Nanobody design against a bacterial DUF4160 domain-containing protein

The starting design was a 123-residue nanobody that sat across a helix, a strand and the intervening loop of a bacterial DUF4160 domain-containing protein. All structures and effects on binding were computed, not measured.

Target sequence: MVLGFNHNVRYRDEIFHVQTEDSGIDHPHFITLLFKGGVILCSKKTSYADILKTENLHAVVEELMKEQHKEMMRRLKSGEFDDRAFPSGKTL

Starting nanobody: DVQLVESGGGLVQAGGSLRLSCAASGFTFSDYNMYWGRQAPGKGREWVSGILAFSGFAYYASSVKGRFTISRDNAKNTLYLQMNNLKPEDTALYYCATNDGTSFGGFSELAYWGQGTQVTVSS

Folding the sequences together gives this model.
């Protein structure tokens, strides 16, 4: 079981929270969640069942979790979730 | 459109080497984790190797570690697999794969695959 990652991320003057946690080898997946104000905007679950035969599995899973965690922050900053994150700010 | 085109397969004697290439188009190659998989005759798909987009971290199935090297050239939009000390059990269709714009998924969850290139290792 790999220790998780948590970050508060400032985007367009709002605070978001990104969290990535490993479920352990009995359920070999890790989950990244993106929050705004306690509401989940996105989740991504990634299985590592296909790579259980890799050497240094713990270190590999940690690197995969870091990559997914950083990718969620990039998805946020690219505006992918703007419609859900800022619905009252969309006046045309 | 996402396209992945593998090349460099062929017939090789045990102990030999091959270098596979995967030419990628239709997406920003440098932003995507890339993977090699293989499927031997009469067997299910097997993950072989992966390389992460941002960190460049490379990882391998234990059956190929020390013999195979994954690499990428972002300037050429090309993924590589250098295969050394090939064994008859390495005989398979080799294909590259990537996700559909998310970071990492399990190999079986990847959205895009190439058609593959055949590697045959004779004894």
């Amino acid at each position: 079981m790999v220790l998780g990652f948590n970050h508060n991320v400032r985007y367009r003057d709002e605070i978001f929270h990104v969290q990535t946690e490993d479920s352990g080898i009995d359920h070999p997946h890790f989950i990244t969640l993106l929050f705004k104000g306690g509401v989940i905007l996105c989740s991504k679950k990634t299985s590592y069942a296909d790579i259980l035969k890799t050497e240094n599995l713990h270190a590999v899973v940690e690197e995969l979790m870091k990559e997914q965690h950083k990718e969620m922050m990039r998805r946020l900053k690219s505006g992918e979730f703007d419609d859900r994150a800022f619905p009252s700010g969309k006046t045309l | 459109d996402v396209q992945l085109v593998e090349s460099g397969g062929g017939l090789v004697q045990a102990g030999g080497s091959l270098r596979l290439s995967c030419a990628a188009s239709g997406f920003t190659f440098s932003d995507y984790n890339m993977y090699w998989g293989r499927q031997a005759p009469g067997k299910g798909r097997e993950w072989v190797s992966g390389i992460l987009a941002f960190s460049g971290f490379a990882y391998y199935a234990s059956s190929v570690k020390g013999r195979f090297t994954i690499s990428r050239d972002n300037a050429k939009n090309t993924l590589y697999l250098q295969m050394n000390n090939l064994k008859p059990e390495d005989t398979a269709l080799y294909y590259c794969a990537t996700n559909d714009g998310t970071s990492f998924g399990g190999f079986s969850e990847l959205a895009y695959w190439g058609q593959g290139t055949q590697v045959t290792v004779s004894s």

Numbering is sequential along each chain, not by an antibody scheme. In CDR2, Leu52, Phe54, Phe57 and Tyr59 lay along the target helix between Val60 and Arg74. In CDR3, Phe104 touched target Thr46 and Leu64, and the backbone of Phe107 and Ser108 hydrogen-bonded to target Asp50. Framework residues, including Trp47, Ser62 and Lys65, met the target loop from Ile51 to Glu55. Each candidate was made from and compared with the running best, initially this design, and changes were carried forward only where stated.

1. F54Y left the predicted stability of the complex about the same. Like phenylalanine, tyrosine at this CDR2 position lay against target Glu67 and Arg74. It also reached Glu71 and hydrogen-bonded to Arg74, but such a bond may gain little over the bonds to water it replaces.

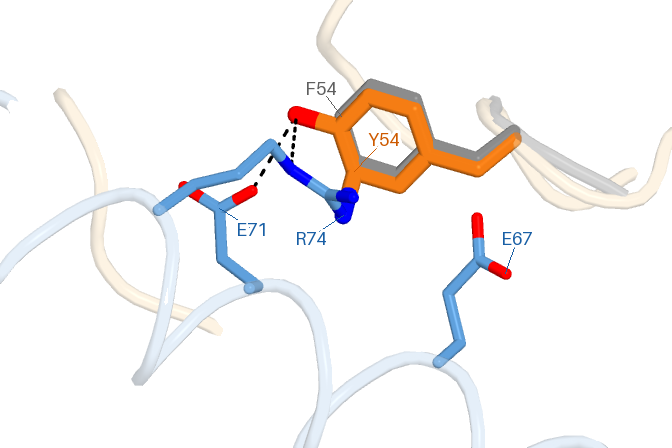
F54Y with the old side chain in gray, the new one in orange and target Glu67, Glu71 and Arg74 in blue. These views use one predicted model apiece and draw its polar contacts as dashes; a bond that most other predictions lack is treated as absent in the text.

2. N33F, S103G and F104Y together were predicted to be roughly neutral. In CDR1, Phe33 rested on target Glu67, which asparagine had only grazed. In CDR3, Gly103 gave up contact with target Gln68, and Tyr104 stayed against target Thr46 and Leu64 but lost the backbone hydrogen bond to Thr46. Gains and losses may have cancelled.

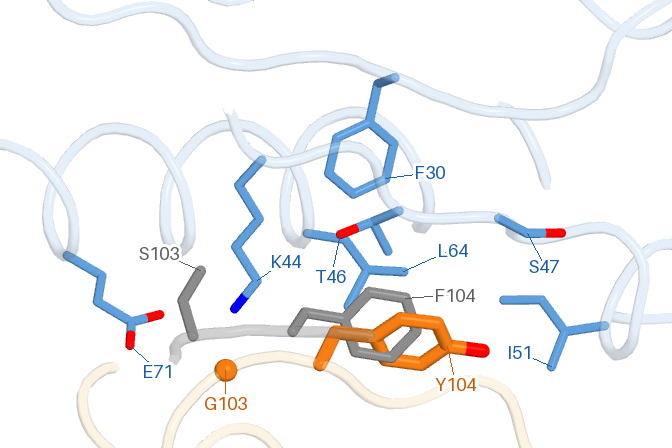
F104Y and S103G with target residues including Lys44, Thr46, Leu64 and Glu71.

3. The pair F104Y and G106Y was predicted to destabilize the complex. Phe104 had rested on target Thr46 and Leu64, while Gly106 had skimmed Thr46, Ser47 and Asp50. The candidate could not be placed reliably on the target, so no new contacts were available to explain the loss.

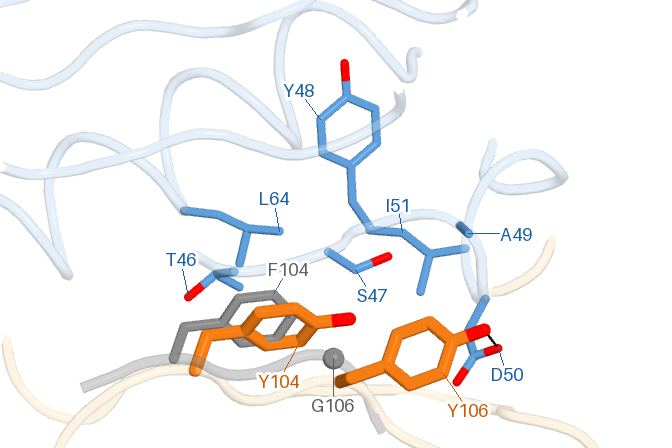
F104Y and G106Y with target residues including Thr46, Ser47, Asp50 and Leu64.

4. With G106Q and E109L, predicted stability hardly moved. Gln106 settled against target Ser47, which glycine had only brushed, while binder position 109, also in CDR3, made no lasting contact before or after. Elsewhere, Phe104 gained contact with target Glu67 and Leu52 lost it with target Glu63.

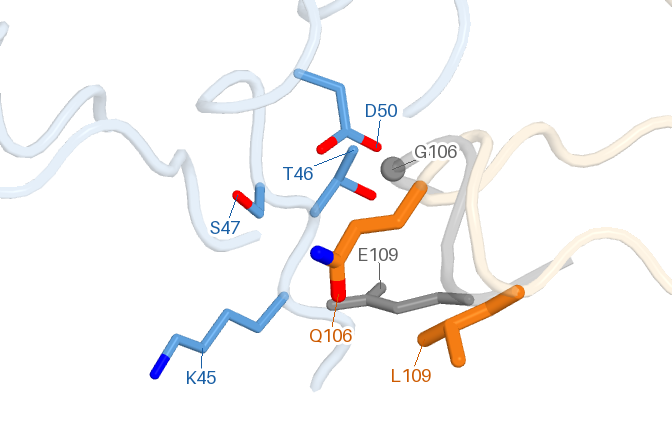
G106Q and E109L with target Lys45, Thr46, Ser47 and Asp50.

5. G105T was predicted neither to stabilize nor to destabilize the complex. Threonine at this CDR3 position, like glycine, only grazed the target strand at Lys44 and Thr46, so the added side chain apparently found little to engage.

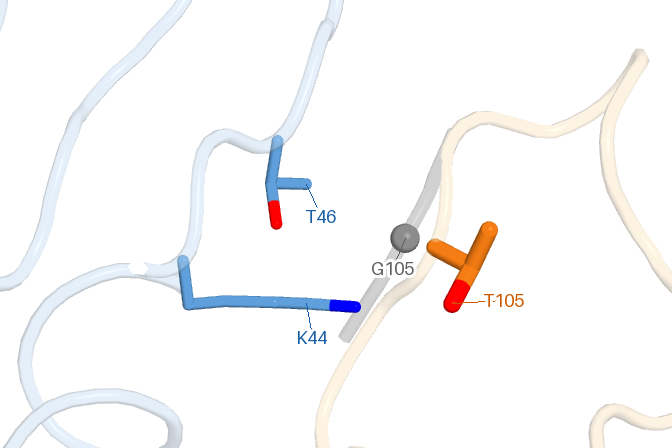
G105T with target Lys44 and Thr46.

6. Combining N33H, F54Y and G106Y was predicted to stabilize the complex, and this candidate became the running best. His33 rested on target Glu67, and Tyr54 stayed against target Glu67 and Arg74, though without the backbone hydrogen bond. Where glycine had offered almost nothing, Tyr106 covered target Ser47 and Asp50 and hydrogen-bonded to the aspartate. Since F54Y alone had been neutral, the new rings at binder positions 33 and 106 were plausible contributors, but neither was isolated.

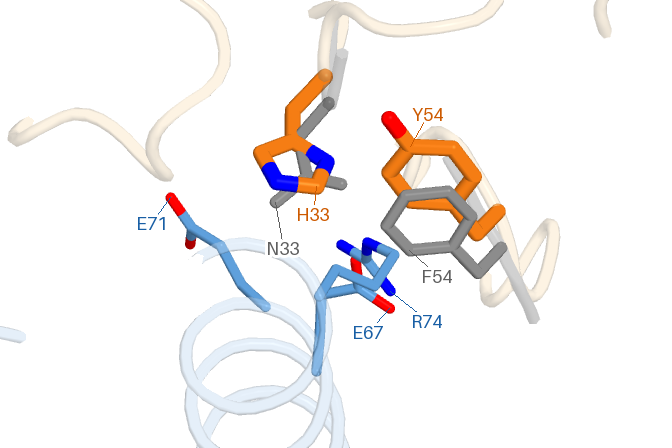
F54Y and N33H with target Glu67, Glu71 and Arg74.

7. L52D was predicted to destabilize the complex severely. Leu52 in CDR2 had lain against target Leu64 and Glu67, and with aspartate no dependable binding arrangement emerged. The change probably both removed nonpolar contact and put a negative charge beside the glutamates of the target helix.

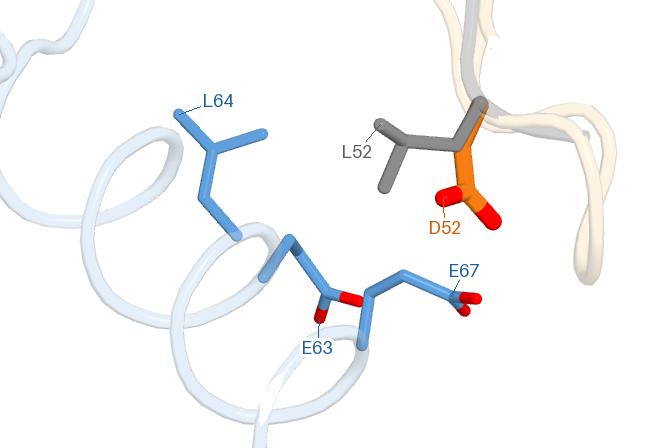
L52D overlaid on the earlier design's pose, with target Glu63, Leu64 and Glu67.

8. A53P with F104Y gave a large predicted stabilization and became the running best. Tyr104 kept the contacts with target Thr46 and Leu64, added Ile51 and hydrogen-bonded to Asp50, which suited a ring tipped with a hydroxyl. Pro53, like alanine, made no lasting contact, though it may have stiffened CDR2. Elsewhere, Thr102 gained a hydrogen bond to target Glu67 as His33 lost touch with it. The two changes were not separated, and F104Y had brought no gain in candidates 2 and 3, so its value seemed to depend on context.

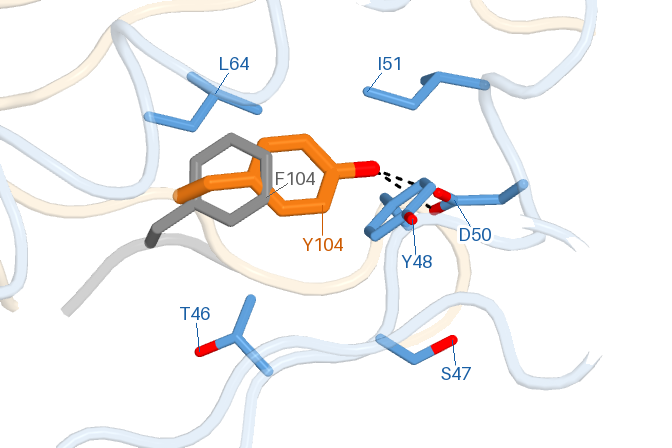
F104Y with target residues including Thr46, Asp50, Ile51 and Leu64.

9. S103D, Y104F and F107L, all in CDR3, were predicted to destabilize the complex greatly. Ser103 had hydrogen-bonded to target Lys44 and Glu71, and both Tyr104 and Phe107 had engaged target Asp50. The candidate had no reliable placement. Repulsion between Asp103 and target Glu71 was one plausible cause, and the missing tyrosine hydroxyl another.

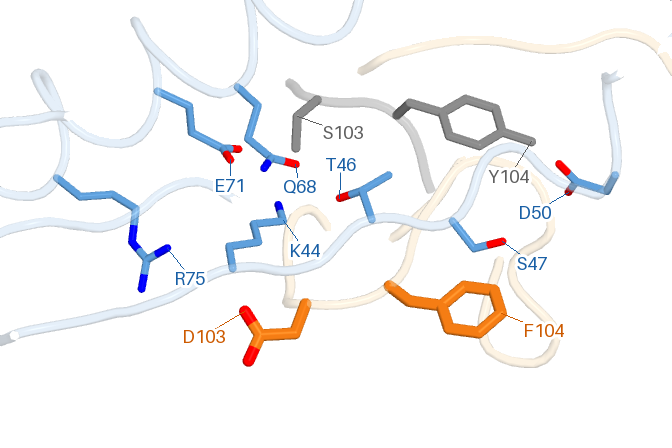
S103D and Y104F overlaid on the earlier design's pose, with target residues including Lys44, Asp50, Gln68 and Glu71.

10. H33N, Y54F and Y106G, which undid candidate 6, strongly destabilized the predicted complex. His33 and Tyr54 had by then only grazed the target, and Phe54 made contact with target Arg74. Tyr106, however, had covered target Ser47, Ala49 and Asp50, and glycine lost nearly all of that. This was the likeliest cause, although the three changes came together.

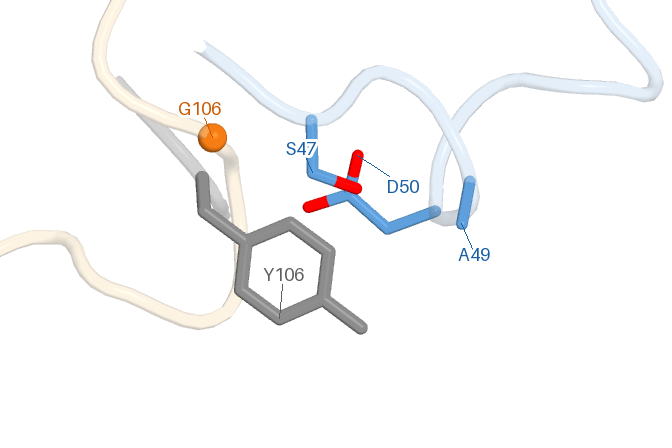
Y106G with target Ser47, Ala49 and Asp50.

11. For L52D with Y104R, the prediction was a large destabilization. Arg104 stayed against target Ile51 and Leu64, formed a salt bridge with Asp50 and hydrogen-bonded to the backbone of Ser47. Asp52 replaced leucine's contacts with target Glu63 and Glu67 by a like charge close to Glu67. Given candidate 7, the aspartate could have accounted for the loss, leaving the arginine's own effect unknown.

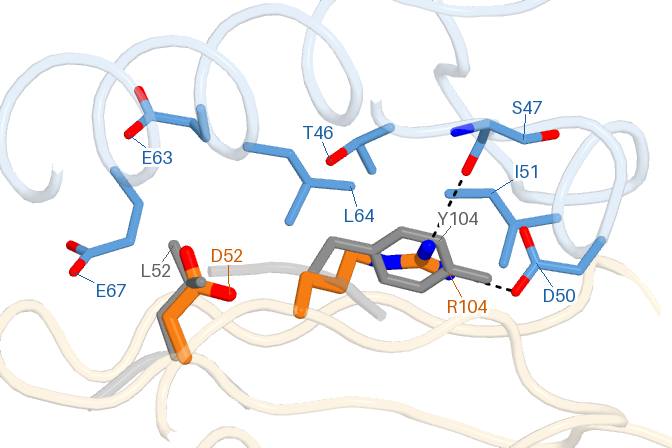
Y104R and L52D with target residues including Ser47, Asp50, Leu64 and Glu67.

12. Y54H, S103Q and Y106H made no appreciable difference to predicted stability. His54 gained a hydrogen bond to target Glu67, while Gln103 leaned on target Lys44 without serine's hydrogen bonds. His106 covered less than tyrosine but stayed on target Asp50 and bonded to its backbone. The new polar contacts may have offset those lost.

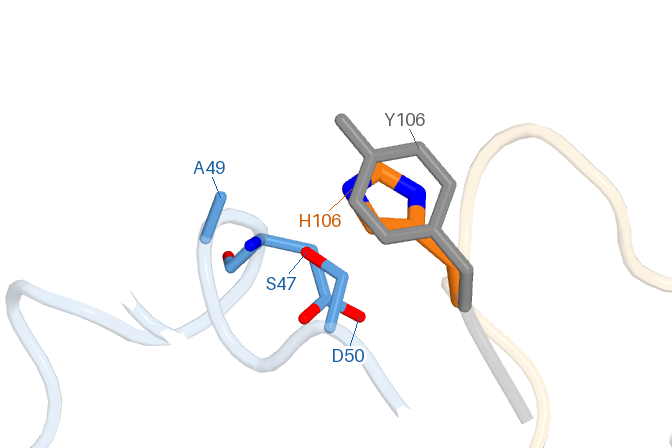
Y106H with target Ser47, Ala49 and Asp50.

13. The candidate carrying T102G and Y106F was predicted to form a complex about as stable as that of the running best. Phe106 covered target Ser47, Ala49 and Asp50 as tyrosine had, suggesting that the ring mattered more than the hydroxyl. Gly102 lost threonine's hydrogen bonds to target Glu67, Glu71 and Arg74. Either these were worth little, or gains elsewhere compensated, such as a restored backbone bond from binder Tyr60 to target Thr54.

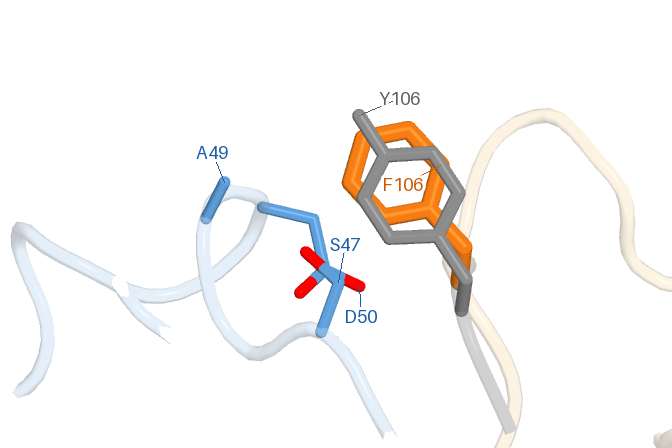
Y106F with target Ser47, Ala49 and Asp50.

14. F107P was predicted to destabilize the complex sharply. Phe107 had lain against target Asp50 and hydrogen-bonded to it through the backbone. Proline, which lacks both the aromatic ring and a backbone NH, made no lasting contact. Thr102 also lost hydrogen bonds to target Glu67 and Glu71, suggesting a wider shift of CDR3.

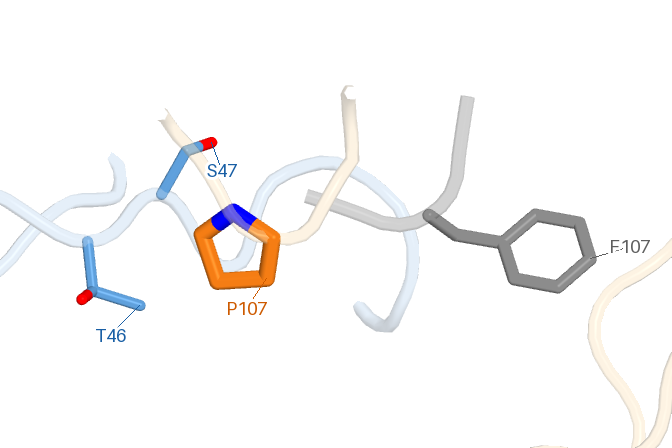
F107P with the old binder overlaid on the new pose, beside target Thr46 and Ser47.

15. G105T was predicted to stabilize the complex and was carried into the running best. Neither glycine nor threonine held a contact with the target. Tyr104 came to rest against target Asp50, while Ser103 lost its bond to target Lys44, so the contacts did not clearly explain the gain. The same change had been neutral in candidate 5, and threonine may have usefully restrained the loop only once tyrosines flanked it.

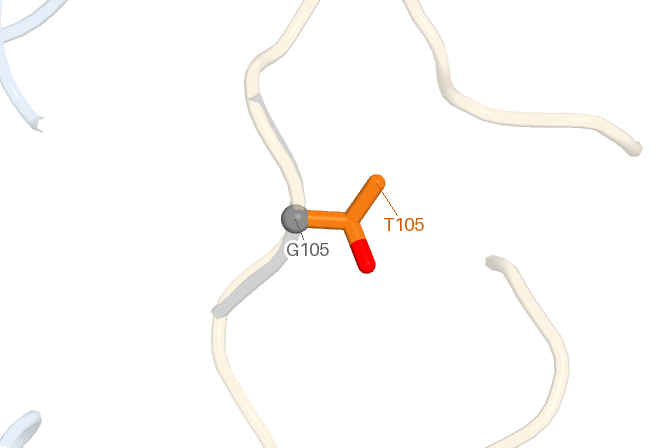
G105T, with no target residue near enough to be drawn.

16. Y54W and F57Y in CDR2 destabilized the modelled complex. Trp54 lost the faint contact that tyrosine had made with target Glu67 and Arg74, and Tyr57 lay on target Val60 and Glu63 just as phenylalanine had. These small differences did not explain the result.

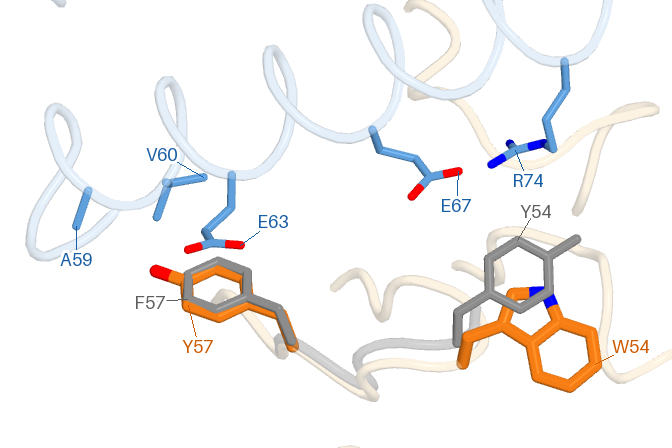
F57Y and Y54W with target Ala59, Val60, Glu63, Glu67 and Arg74.

17. S103D on its own brought a large predicted destabilization. Ser103 had touched target Gln68 and hydrogen-bonded to Glu71, whereas the aspartate candidate could not be positioned with confidence. A carboxylate facing target Glu71 would probably be repelled, which may also have been enough to explain candidate 9.

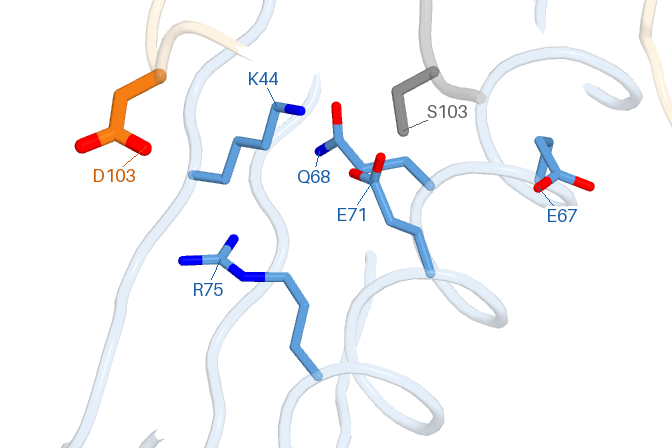
S103D overlaid on the earlier design's pose, with target residues including Lys44, Gln68 and Glu71.

18. S103Y was predicted to destabilize the complex greatly. Tyr103 lay against target Lys44 and Glu71, losing serine's hydrogen bond to Glu71 and contact with Gln68. Neighbouring Thr102 lost hydrogen bonds to the target helix too. Because glycine and glutamine had been tolerated here in combinations, the bulky, rigid ring was a likelier cause than the loss of serine's bond.

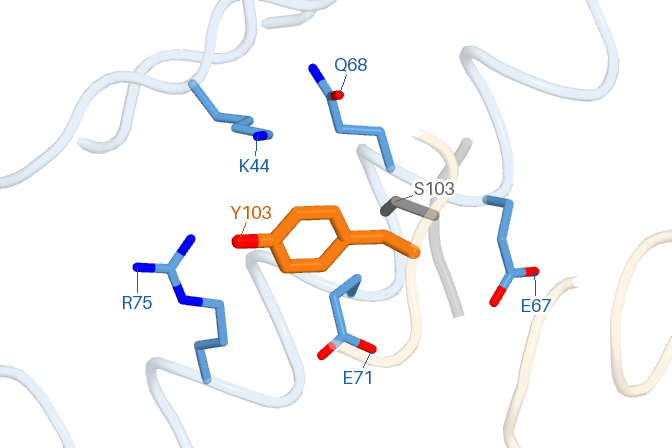
S103Y with target residues including Lys44, Glu67, Gln68 and Glu71.

The best design overall was candidate 15, carrying N33H, A53P, F54Y, F104Y, G105T and G106Y. It was predicted to form a far more stable complex than the starting design, with moderate confidence in the modelled interface.

Final nanobody: DVQLVESGGGLVQAGGSLRLSCAASGFTFSDYHMYWGRQAPGKGREWVSGILPYSGFAYYASSVKGRFTISRDNAKNTLYLQMNNLKPEDTALYYCATNDGTSYTYFSELAYWGQGTQVTVSS

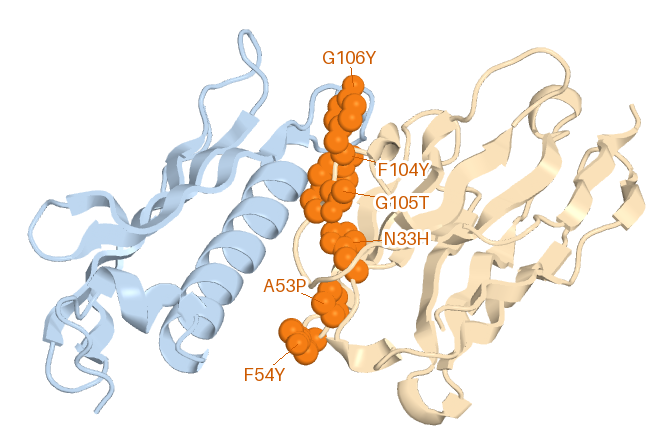
The whole final complex, with the target in pale blue, the binder in pale orange and the side chains that differ from the start as orange spheres.

The predictions favored a binder that gathered aromatic CDR3 residues around target Asp50. Tyr104 bonded to it while reaching target Ile51 and Leu64, Phe107 supplied both contact and a backbone hydrogen bond, and a ring at position 106 covered it, with tyrosine, phenylalanine and histidine all serving. This arrangement depended on context: the two tyrosines alone were unfavorable in the starting design but were favored alongside His33, Pro53 and Tyr54, after which Thr105 helped further.

Along the target helix, the favored design kept nonpolar or aromatic side chains at Leu52, Phe57 and Tyr59 and a small, uncharged one at Ser103, while framework Trp47, Ser62 and Lys65 held the target loop. Hydrogen bonds from binder positions 54 and 102 seemed to count for less. The predictions argued against aspartate at binder positions 52 or 103, beside the target's glutamates, and against tyrosine at 103, proline at 107 and the pairing of Trp54 with Tyr57.